Swap by swap: redesigning a 73-residue minibinder against an ArsR family regulator

The target is a DNA-binding transcriptional ArsR family regulator from an unclassified Paraburkholderia.

Target sequence: MQASELTDDQVAEPVEMFRQIGDPTRLKIIAACLRVPMCVSYIAARYGLAQTLVSRHLRLLRAARGLRADRCGKQIFCVATDEHVKRVISDMAEHECEYPPSEFDEPTKEE

Starting binder sequence: PNREARFYERQARDLRRDQEEEPEKMRRFYYRALRAAGVEGAEDVSAAAIARHFNEMADAYEELAREYRRRNQ

This is the structural model for those sequences.
Amino acid sequence: MQASELTDDQVAEPVEMFRQIGDPTRLKIIAACLRVPMCVSYIAARYGLAQTLVSRHLRLLRAARGLRADRCGKQIFCVATDEHVKRVISDMAEHECEYPPSEFDEPTKEE
Amino acid sequence: PNREARFYERQARDLRRDQEEEPEKMRRFYYRALRAAGVEGAEDVSAAAIARHFNEMADAYEELAREYRRRNQ
Repeated sequence: MQASELTDDQVAEPVEMFRQIGDPTRLKIIAACLRVPMCVSYIAARYGLAQTLVSRHLRLLRAARGLRADRCGKQIFCVATDEHVKRVISDMAEHECEYPPSEFDEPTKEE
Repeated sequence: PNREARFYERQARDLRRDQEEEPEKMRRFYYRALRAAGVEGAEDVSAAAIARHFNEMADAYEELAREYRRRNQ
């Protein structure tokens, strides 16, 4: 919002945030749980990711405060928490409609 | 042999049972999780939509399990 007057310290924080979400896998994880709680195991399965790989990414995202993980019953659910990341991804949803989806659409509709 | 299929079958079964037997607890969890994450408008989501969300995840787990079983047949 006030980007033209940011100090060096104020720029460093957004840069680190973009570095954390600049991973395709971490971006997919956050995008899956923007507005609803999503099971961790479901996210791993939906994107064809090894469970250990997803767990590692979730640990990084939790440490960066990009998401929360909470248990309900025998399931662990996550929800995206970072206000800035959520806004970026929400804006990208309109961008996705403009370009042919390749990764987000392909694995979820078909067997 | 079908370890992945059995895993996803268990995930689906547990999730569907929780939604069928304790729908109010699942709904309260849904609202609490979204509020804690700062999601606005979470309380406007109907109980039916919340139930659909959890049932759709269970359905997706069941479909994944079927897919794994087909691969190993």

Nothing here was measured: the structures are models, and every verdict on binding comes from a computed prediction of how good the interface looks.

The first mutant carried L34M and A36F, both in the binder's second helix. Computed binding went far down. In the starting design, Leu34 lay against the target's Arg35, Val36, Pro37 and Val79, while Ala36 sat on the target's Arg68. The mutant gave no dependable pose, so there are no new contacts to read. Phenylalanine is much larger than alanine, so crowding beside Arg68 may be part of it, but the two swaps came together and can't be separated.

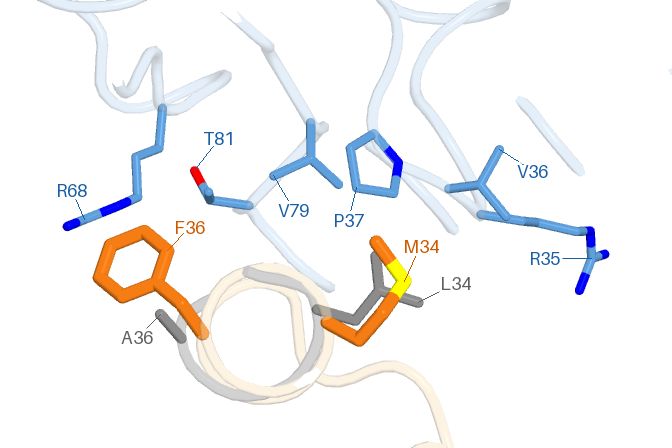
Close-up of L34M and A36F, with the old side chains in gray, the new ones in orange and target residues Arg35, Val36, Pro37, Arg68, Val79 and Thr81 in blue. Only one of the repeated predictions is pictured each time, with dashes for its possible hydrogen bonds; only those that persist from model to model count as bonds in the text.

The next mutant combined F7Y in helix 1, F29Y and A37V in helix 2, and M57F in helix 3. Again computed binding fell a long way, and the model settled on no reliable pose. Before the change, Phe7 touched the target's Ser41, Phe29 covered Asp70, Cys72 and Phe77, Ala37 met Val79 and Thr81, and Met57 lay on Met38, Cys39 and Phe77. All four swaps make the side chain bigger, so a contact surface with little spare room is a reasonable guess. Which swap did the harm is unknown.

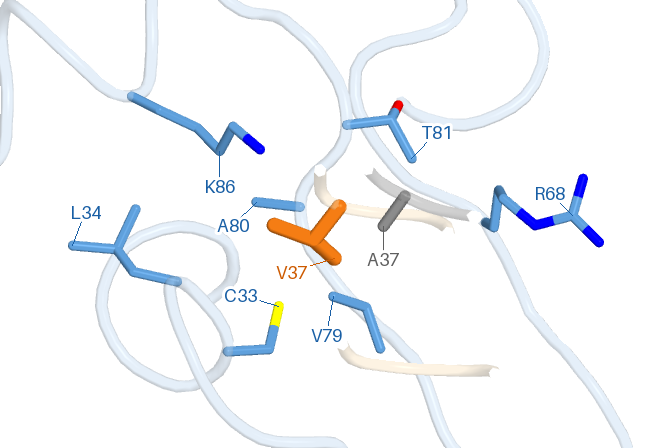
Close-up of A37V, the variant laid onto the earlier design's pose, with target residues Cys33, Leu34, Arg68, Val79, Ala80, Thr81 and Lys86.

Then came D18G in helix 1, A33S in helix 2 and E43D in a loop. Computed binding went up, and all three swaps were carried into the working design. Asp18 had only grazed the target's Gly73 and Lys74, and Gly18 made no lasting contact. Residue 43 touched nothing before or after. Ser33 was the visible change: Ala33 had just brushed Val79, while the serine rested against the target's Pro37. Elsewhere, the binder's Asp14 gained contact with Lys74, and Leu15 with Cys39 and Gln75, while Leu34 let go of Val36 and Val79. The new contact at Pro37 may have helped, but the gain belongs to the set of three.

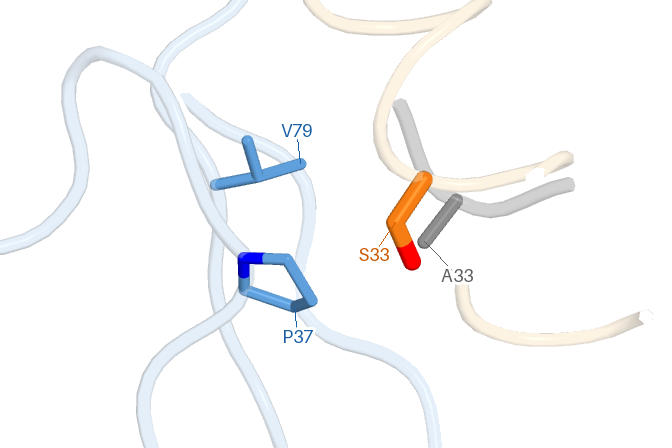
Close-up of A33S, with target residues Pro37 and Val79.

On that new working design, a mutant took F29L and A36P in helix 2 plus Y61F and L64V in helix 3. Computed binding dropped sharply, with no trustworthy pose. Phe29 and Ala36 had kept their earlier contacts. Tyr61 had touched the target's Cys39, Ser41 and Tyr42, with hydrogen bonds to Gln75 and to the backbone of Tyr42, and Leu64 had sat on Ala45. Proline tends to disrupt a helix, so A36P is a natural suspect, though the other three swaps also altered contact residues.

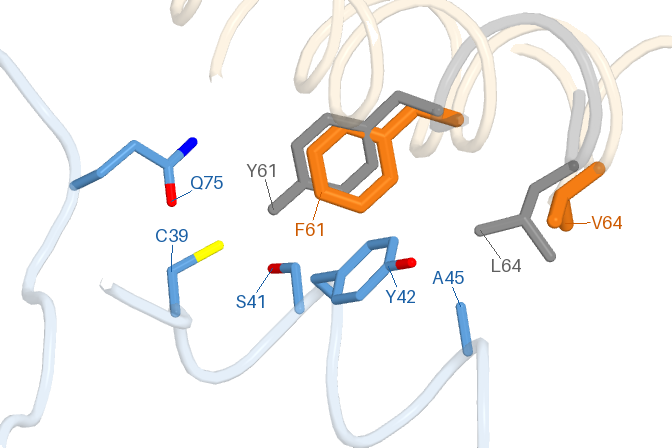
Close-up of Y61F and L64V, with target residues Cys39, Ser41, Tyr42, Ala45 and Gln75.

Another mutant changed helix 1 at three places, Y8L, D14Y and L15T, and helix 3 at one, Y61D. Computed binding went down, though not as steeply as in the mutant before it. Tyr14 kept Lys74 and added Gln75, and Thr15 swapped its packing for a hydrogen bond to Gln75. Leu8, however, left Ala45 and only skimmed Ser41. Asp61 held a single hydrogen bond to Ser41 where the tyrosine had covered Cys39, Ser41 and Tyr42. The likeliest weak point is Y61D, since a small charged side chain can't replace the contact area of an aromatic ring.

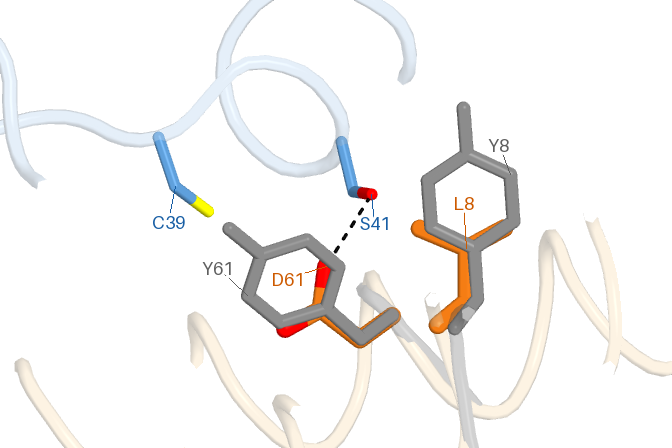
Close-up of Y61D and Y8L, the old binder laid onto the new pose, with target residues Cys39 and Ser41.

The following mutant paired Y8L with S33D and A60L. Computed binding went far down and the pose was lost. In the working design, Tyr8 sat on the target's Ala45, Ser33 on Pro37, and Ala60, in helix 3, on Tyr42. One possible reason is that aspartate puts a full negative charge beside nonpolar Pro37. A60L also added bulk against Tyr42, so the blame stays shared.

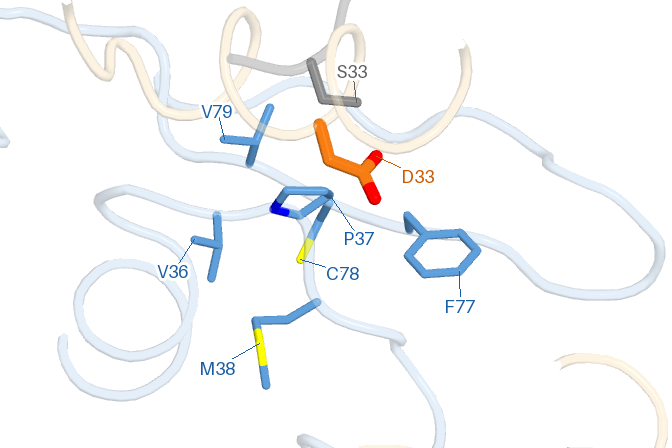
Close-up of S33D, the variant laid onto the earlier design's pose, with target residues Val36, Pro37, Met38, Phe77, Cys78 and Val79.

F7H, Y8L and H53L came next. Computed binding fell heavily, once more without a usable pose. Phe7 had been touching Ser41 and Tyr8 had been on Ala45. His53, in helix 3, lay against the target's Val36 while its side chain hydrogen-bonded to the backbone of Pro37. Leucine is greasy enough for Val36 but cannot make that hydrogen bond, which probably counted against it, although the other two swaps may have mattered as well.

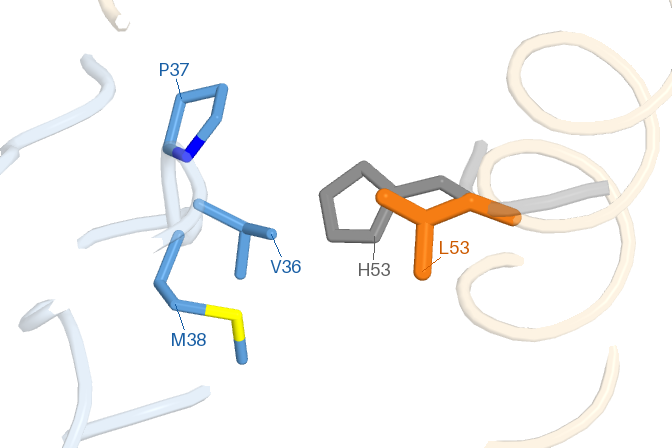
Close-up of H53L, the variant laid onto the earlier design's pose, with target residues Val36, Pro37 and Met38.

The next mutant had two swaps, M26F in helix 2 and A60G in helix 3. Computed binding rose, and both changes joined the working design. Met26 had only skimmed the target's Cys72; Phe26 lay firmly against it. Gly60 gave up most of alanine's contact with Tyr42, but the binder's Met57 now reached that tyrosine, and Tyr30 gained Val36. Tyr61 traded its hydrogen bond to Gln75 for one to Ser41, and Leu15 lost Cys39 and Gln75. A broad aromatic ring probably covers Cys72 better than a thin methionine chain, but neither swap was tried alone.

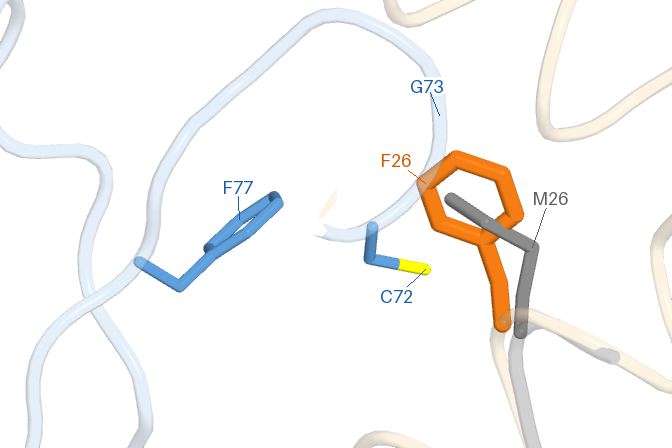
Close-up of M26F, with target residues Cys72, Gly73 and Phe77.

F26T and H53G were then tried together. Computed binding went down by a large margin, this time with a pose that could be read. Thr26 made only slight contact with Cys72. Gly53 made no lasting contact, so both Val36 and the hydrogen bond to the backbone of Pro37 were gone. Phe7 also came away from Ser41. The simplest reading is lost contact: threonine is much smaller than phenylalanine, and glycine has no side chain to offer.

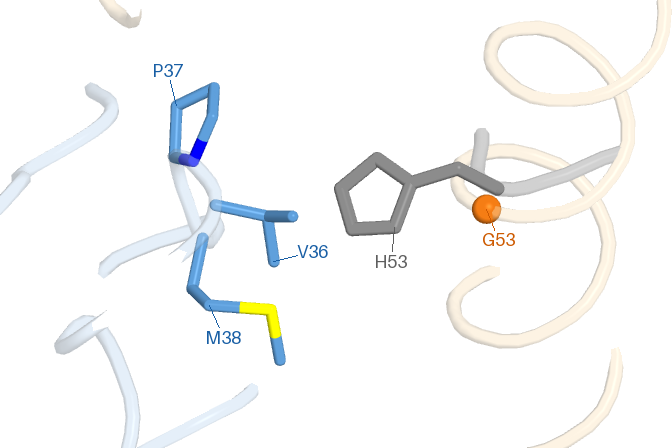
Close-up of H53G, with target residues Val36, Pro37 and Met38.

A four-part mutant followed: F29L, A37S, F54M and Y61W. Computed binding dropped far. Leu29 kept the target's Asp70, Cys72 and Phe77 but lost Pro37. Met54, in helix 3, still sat on Phe77, as Phe54 had. At position 37, the binder's backbone hydrogen bond to Lys86 disappeared. Trp61 covered Ser41, Tyr42 and Ala45 but lost tyrosine's hydrogen bonds. Even a new salt bridge between the binder's Arg32 and the target's Asp70 did not rescue it. Those missing hydrogen bonds are one likely cost among several.

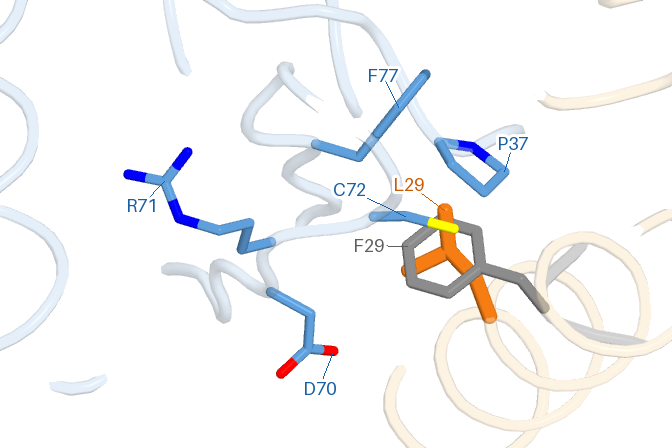
Close-up of F29L, with target residues Pro37, Asp70, Arg71, Cys72 and Phe77.

Next in line was a mutant with Y8L and R17E in helix 1, Y31R in helix 2 and E56R in helix 3. Computed binding went up, and all four swaps were kept. Leu8 held the same contact with Ala45 that Tyr8 had made. Residues 17, 31 and 56 had no lasting contact with the target before or after. Leu34 regained Val36, while Arg32 came near the like-charged Arg68, which should not help. The contacts explain little of this gain. R17E does replace a positive charge that sat near the target's Lys74 in the starting design, so longer-range charge effects are possible, but unproven.

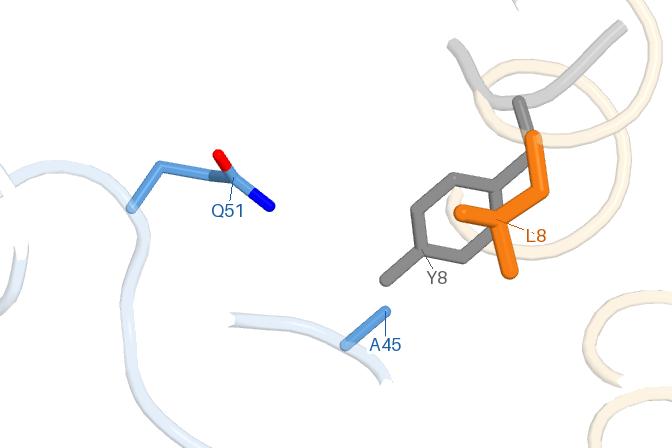
Close-up of Y8L, with target residues Ala45 and Gln51.

The mutant after that carried F26L, V45W in a loop, and H53V. Computed binding went down. Trp45 found new contacts with the target's Val36, Glu106 and Pro107, where Val45 had none. Leu26, though, only grazed Cys72, and Val53 lost Val36 and the hydrogen bond to Pro37's backbone, meeting little more than the edge of Phe104. Valine's side chain cannot hydrogen-bond, which may explain part of the loss, and the added tryptophan contacts did not make up for it.

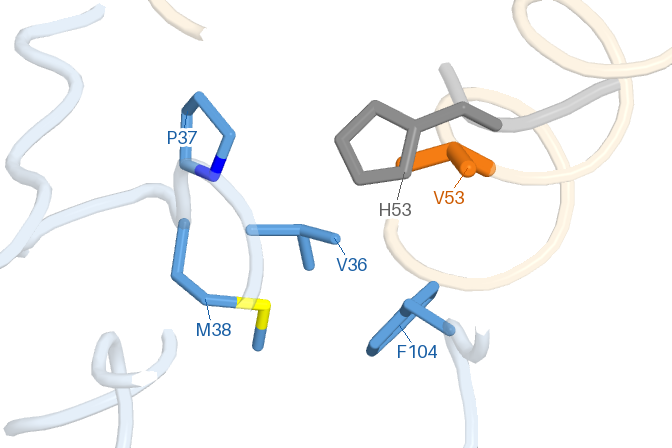
Close-up of H53V, with target residues Val36, Pro37, Met38 and Phe104.

F26Y and L34N made up the next mutant, and computed binding went down again. Tyr26 still lay on Cys72, so the contacts show no obvious fault there. Asn34 made only faint contact with Arg35, Val36 and Pro37, where Leu34 had sat squarely on Val36. A polar side chain suits that greasy spot poorly, which makes L34N the likelier problem, though not a proven one.

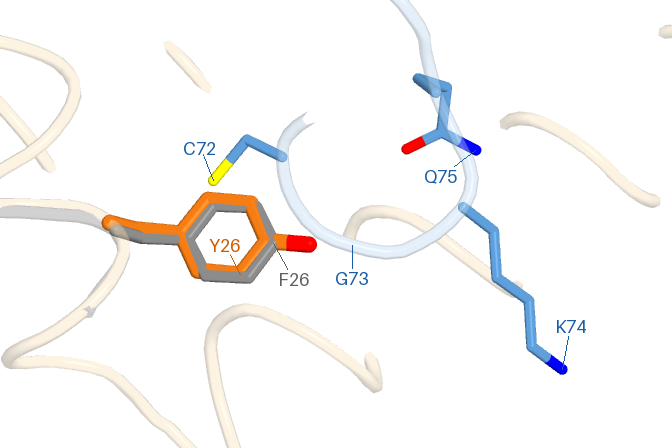
Close-up of F26Y, with target residues Cys72, Gly73, Lys74 and Gln75.

Another mutant brought in F26Q, Y30S and G60S. Computed binding collapsed, and no reliable pose came out. Phe26 had been covering Cys72, Tyr30 had been resting on Val36 and Pro37, and Gly60 had been just touching Tyr42. Two aromatic rings gave way to smaller or more polar side chains, which probably stripped cover from nonpolar parts of the target. G60S can't be cleared either.

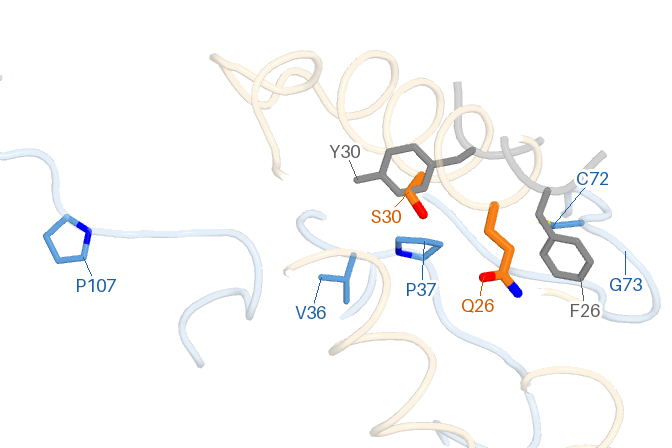
Close-up of Y30S and F26Q, with target residues Val36, Pro37, Cys72, Gly73 and Pro107.

With E40L and D44E in the loop and L64A in helix 3, computed binding went down. The loop residues touched nothing before or after. Leu64 had covered the target's Tyr42, Ala45 and Arg46, and Ala64 kept only a trace of contact with Ala45. The binder's Leu8 also came off Ala45. Alanine is simply too short to replace leucine's coverage, so L64A is the most likely cause.

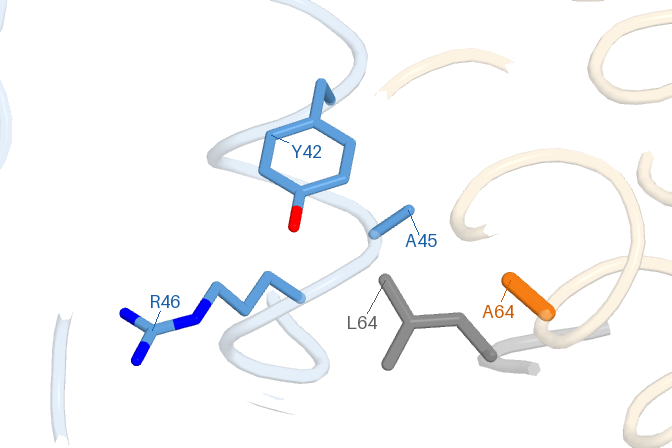
Close-up of L64A, with target residues Tyr42, Ala45 and Arg46.

G38L in the loop went together with F54Y and R56V in helix 3. Computed binding stayed about level, so the working design was left as it was. Leu38 now lay against the target's Glu83, where Gly38 had only brushed Lys86. Tyr54 kept phenylalanine's place on Phe77, and residue 56 still touched nothing. Tyrosine keeps the aromatic ring, which may be why this swap was tolerated.

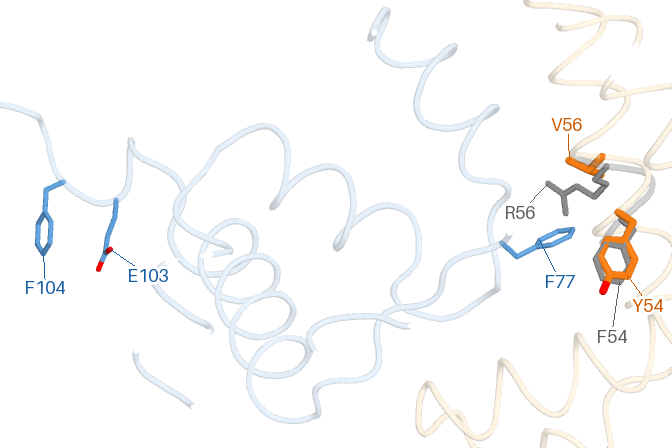
Close-up of F54Y and R56V, with target residues Phe77, Glu103 and Phe104.

L8D and A37F were paired next, and computed binding went far down. Asp8 made no lasting contact, so Ala45 lost its partner. Phe37 reached Cys33, Leu34, Arg35 and Ala80, but the backbone hydrogen bond to Lys86 vanished, and Leu34 lost Val36. More contact at one position did not mean a better interface. A charged aspartate facing nonpolar Ala45 is a plausible part of the penalty.

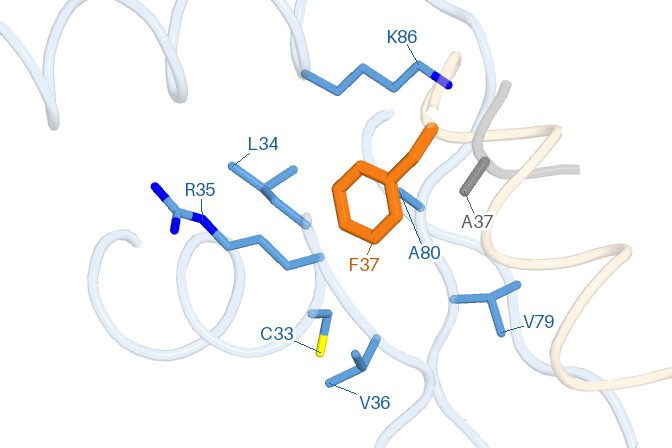
Close-up of A37F, with target residues Cys33, Leu34, Arg35, Val36, Val79, Ala80 and Lys86.

The last mutant made two loop swaps, G38R and D44N. Computed binding barely moved, and neither swap was adopted. Arg38 lay against Glu83, and residue 44 touched nothing in either form. Opposite charges at 38 and 83 might be expected to attract, yet the prediction showed no benefit.

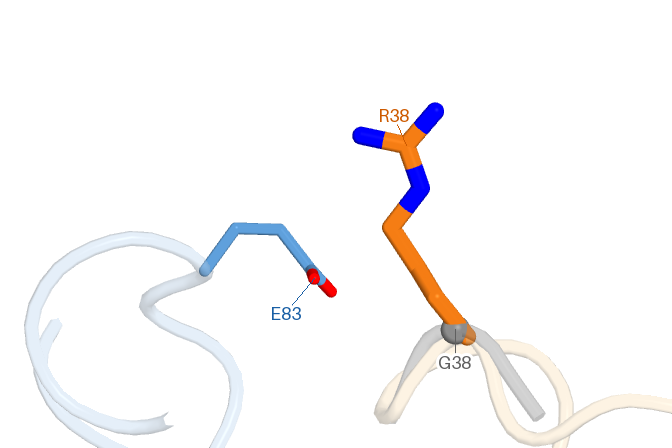
Close-up of G38R, with target residue Glu83.

The best design overall is therefore the one that took Y8L, R17E, Y31R and E56R on top of D18G, A33S, E43D, M26F and A60G. Its computed binding is far above the starting design's.

Final binder sequence: PNREARFLERQARDLREGQEEEPEKFRRFYRRSLRAAGVEGADDVSAAAIARHFNRMADGYEELAREYRRRNQ

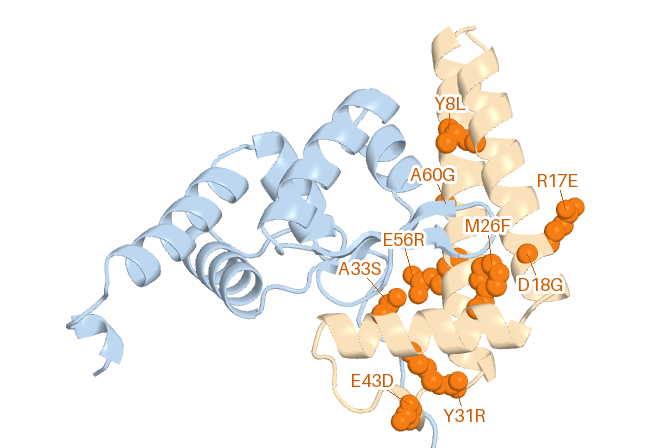
The whole final complex, with the target in pale blue, the binder in pale orange and the side chains that differ from the start as orange spheres.

What do the predictions favor against this target? Mostly a greasy, well-fitted surface with a few hydrogen bonds. In helix 2, keep phenylalanine at 26 over Cys72: threonine, leucine, tyrosine and glutamine all appeared in mutants that lost ground, though always with other swaps. Keep Phe29 over Pro37, Asp70, Cys72 and Phe77, Tyr30 on Val36 and Pro37, and a nonpolar leucine at 34. Positions 36 and 37 seem to want small alanines, since every mutant that changed either one fell far.

In helix 3, His53 offers both contact with Val36 and a hydrogen bond to Pro37's backbone, and leucine, glycine and valine all came with losses. Position 54 needs to cover Phe77, and either phenylalanine or tyrosine looks acceptable. Tyr61 combines a ring with hydrogen bonds, and phenylalanine, aspartate and tryptophan each turned up in weaker mutants. Leu64 should stay long enough to cover Tyr42, Ala45 and Arg46. Position 60 is best kept very small.

In helix 1, keep Phe7 near Ser41 and something nonpolar at 8 for Ala45. Leucine at 8 failed in some company and succeeded in other company, a good reminder not to judge a swap by one mutant. Avoid charge at 8 and 33, and don't expect loop contacts at 38 or 45 to raise predicted binding by themselves. Since swaps nearly always came in groups, treat these as leads to test one at a time.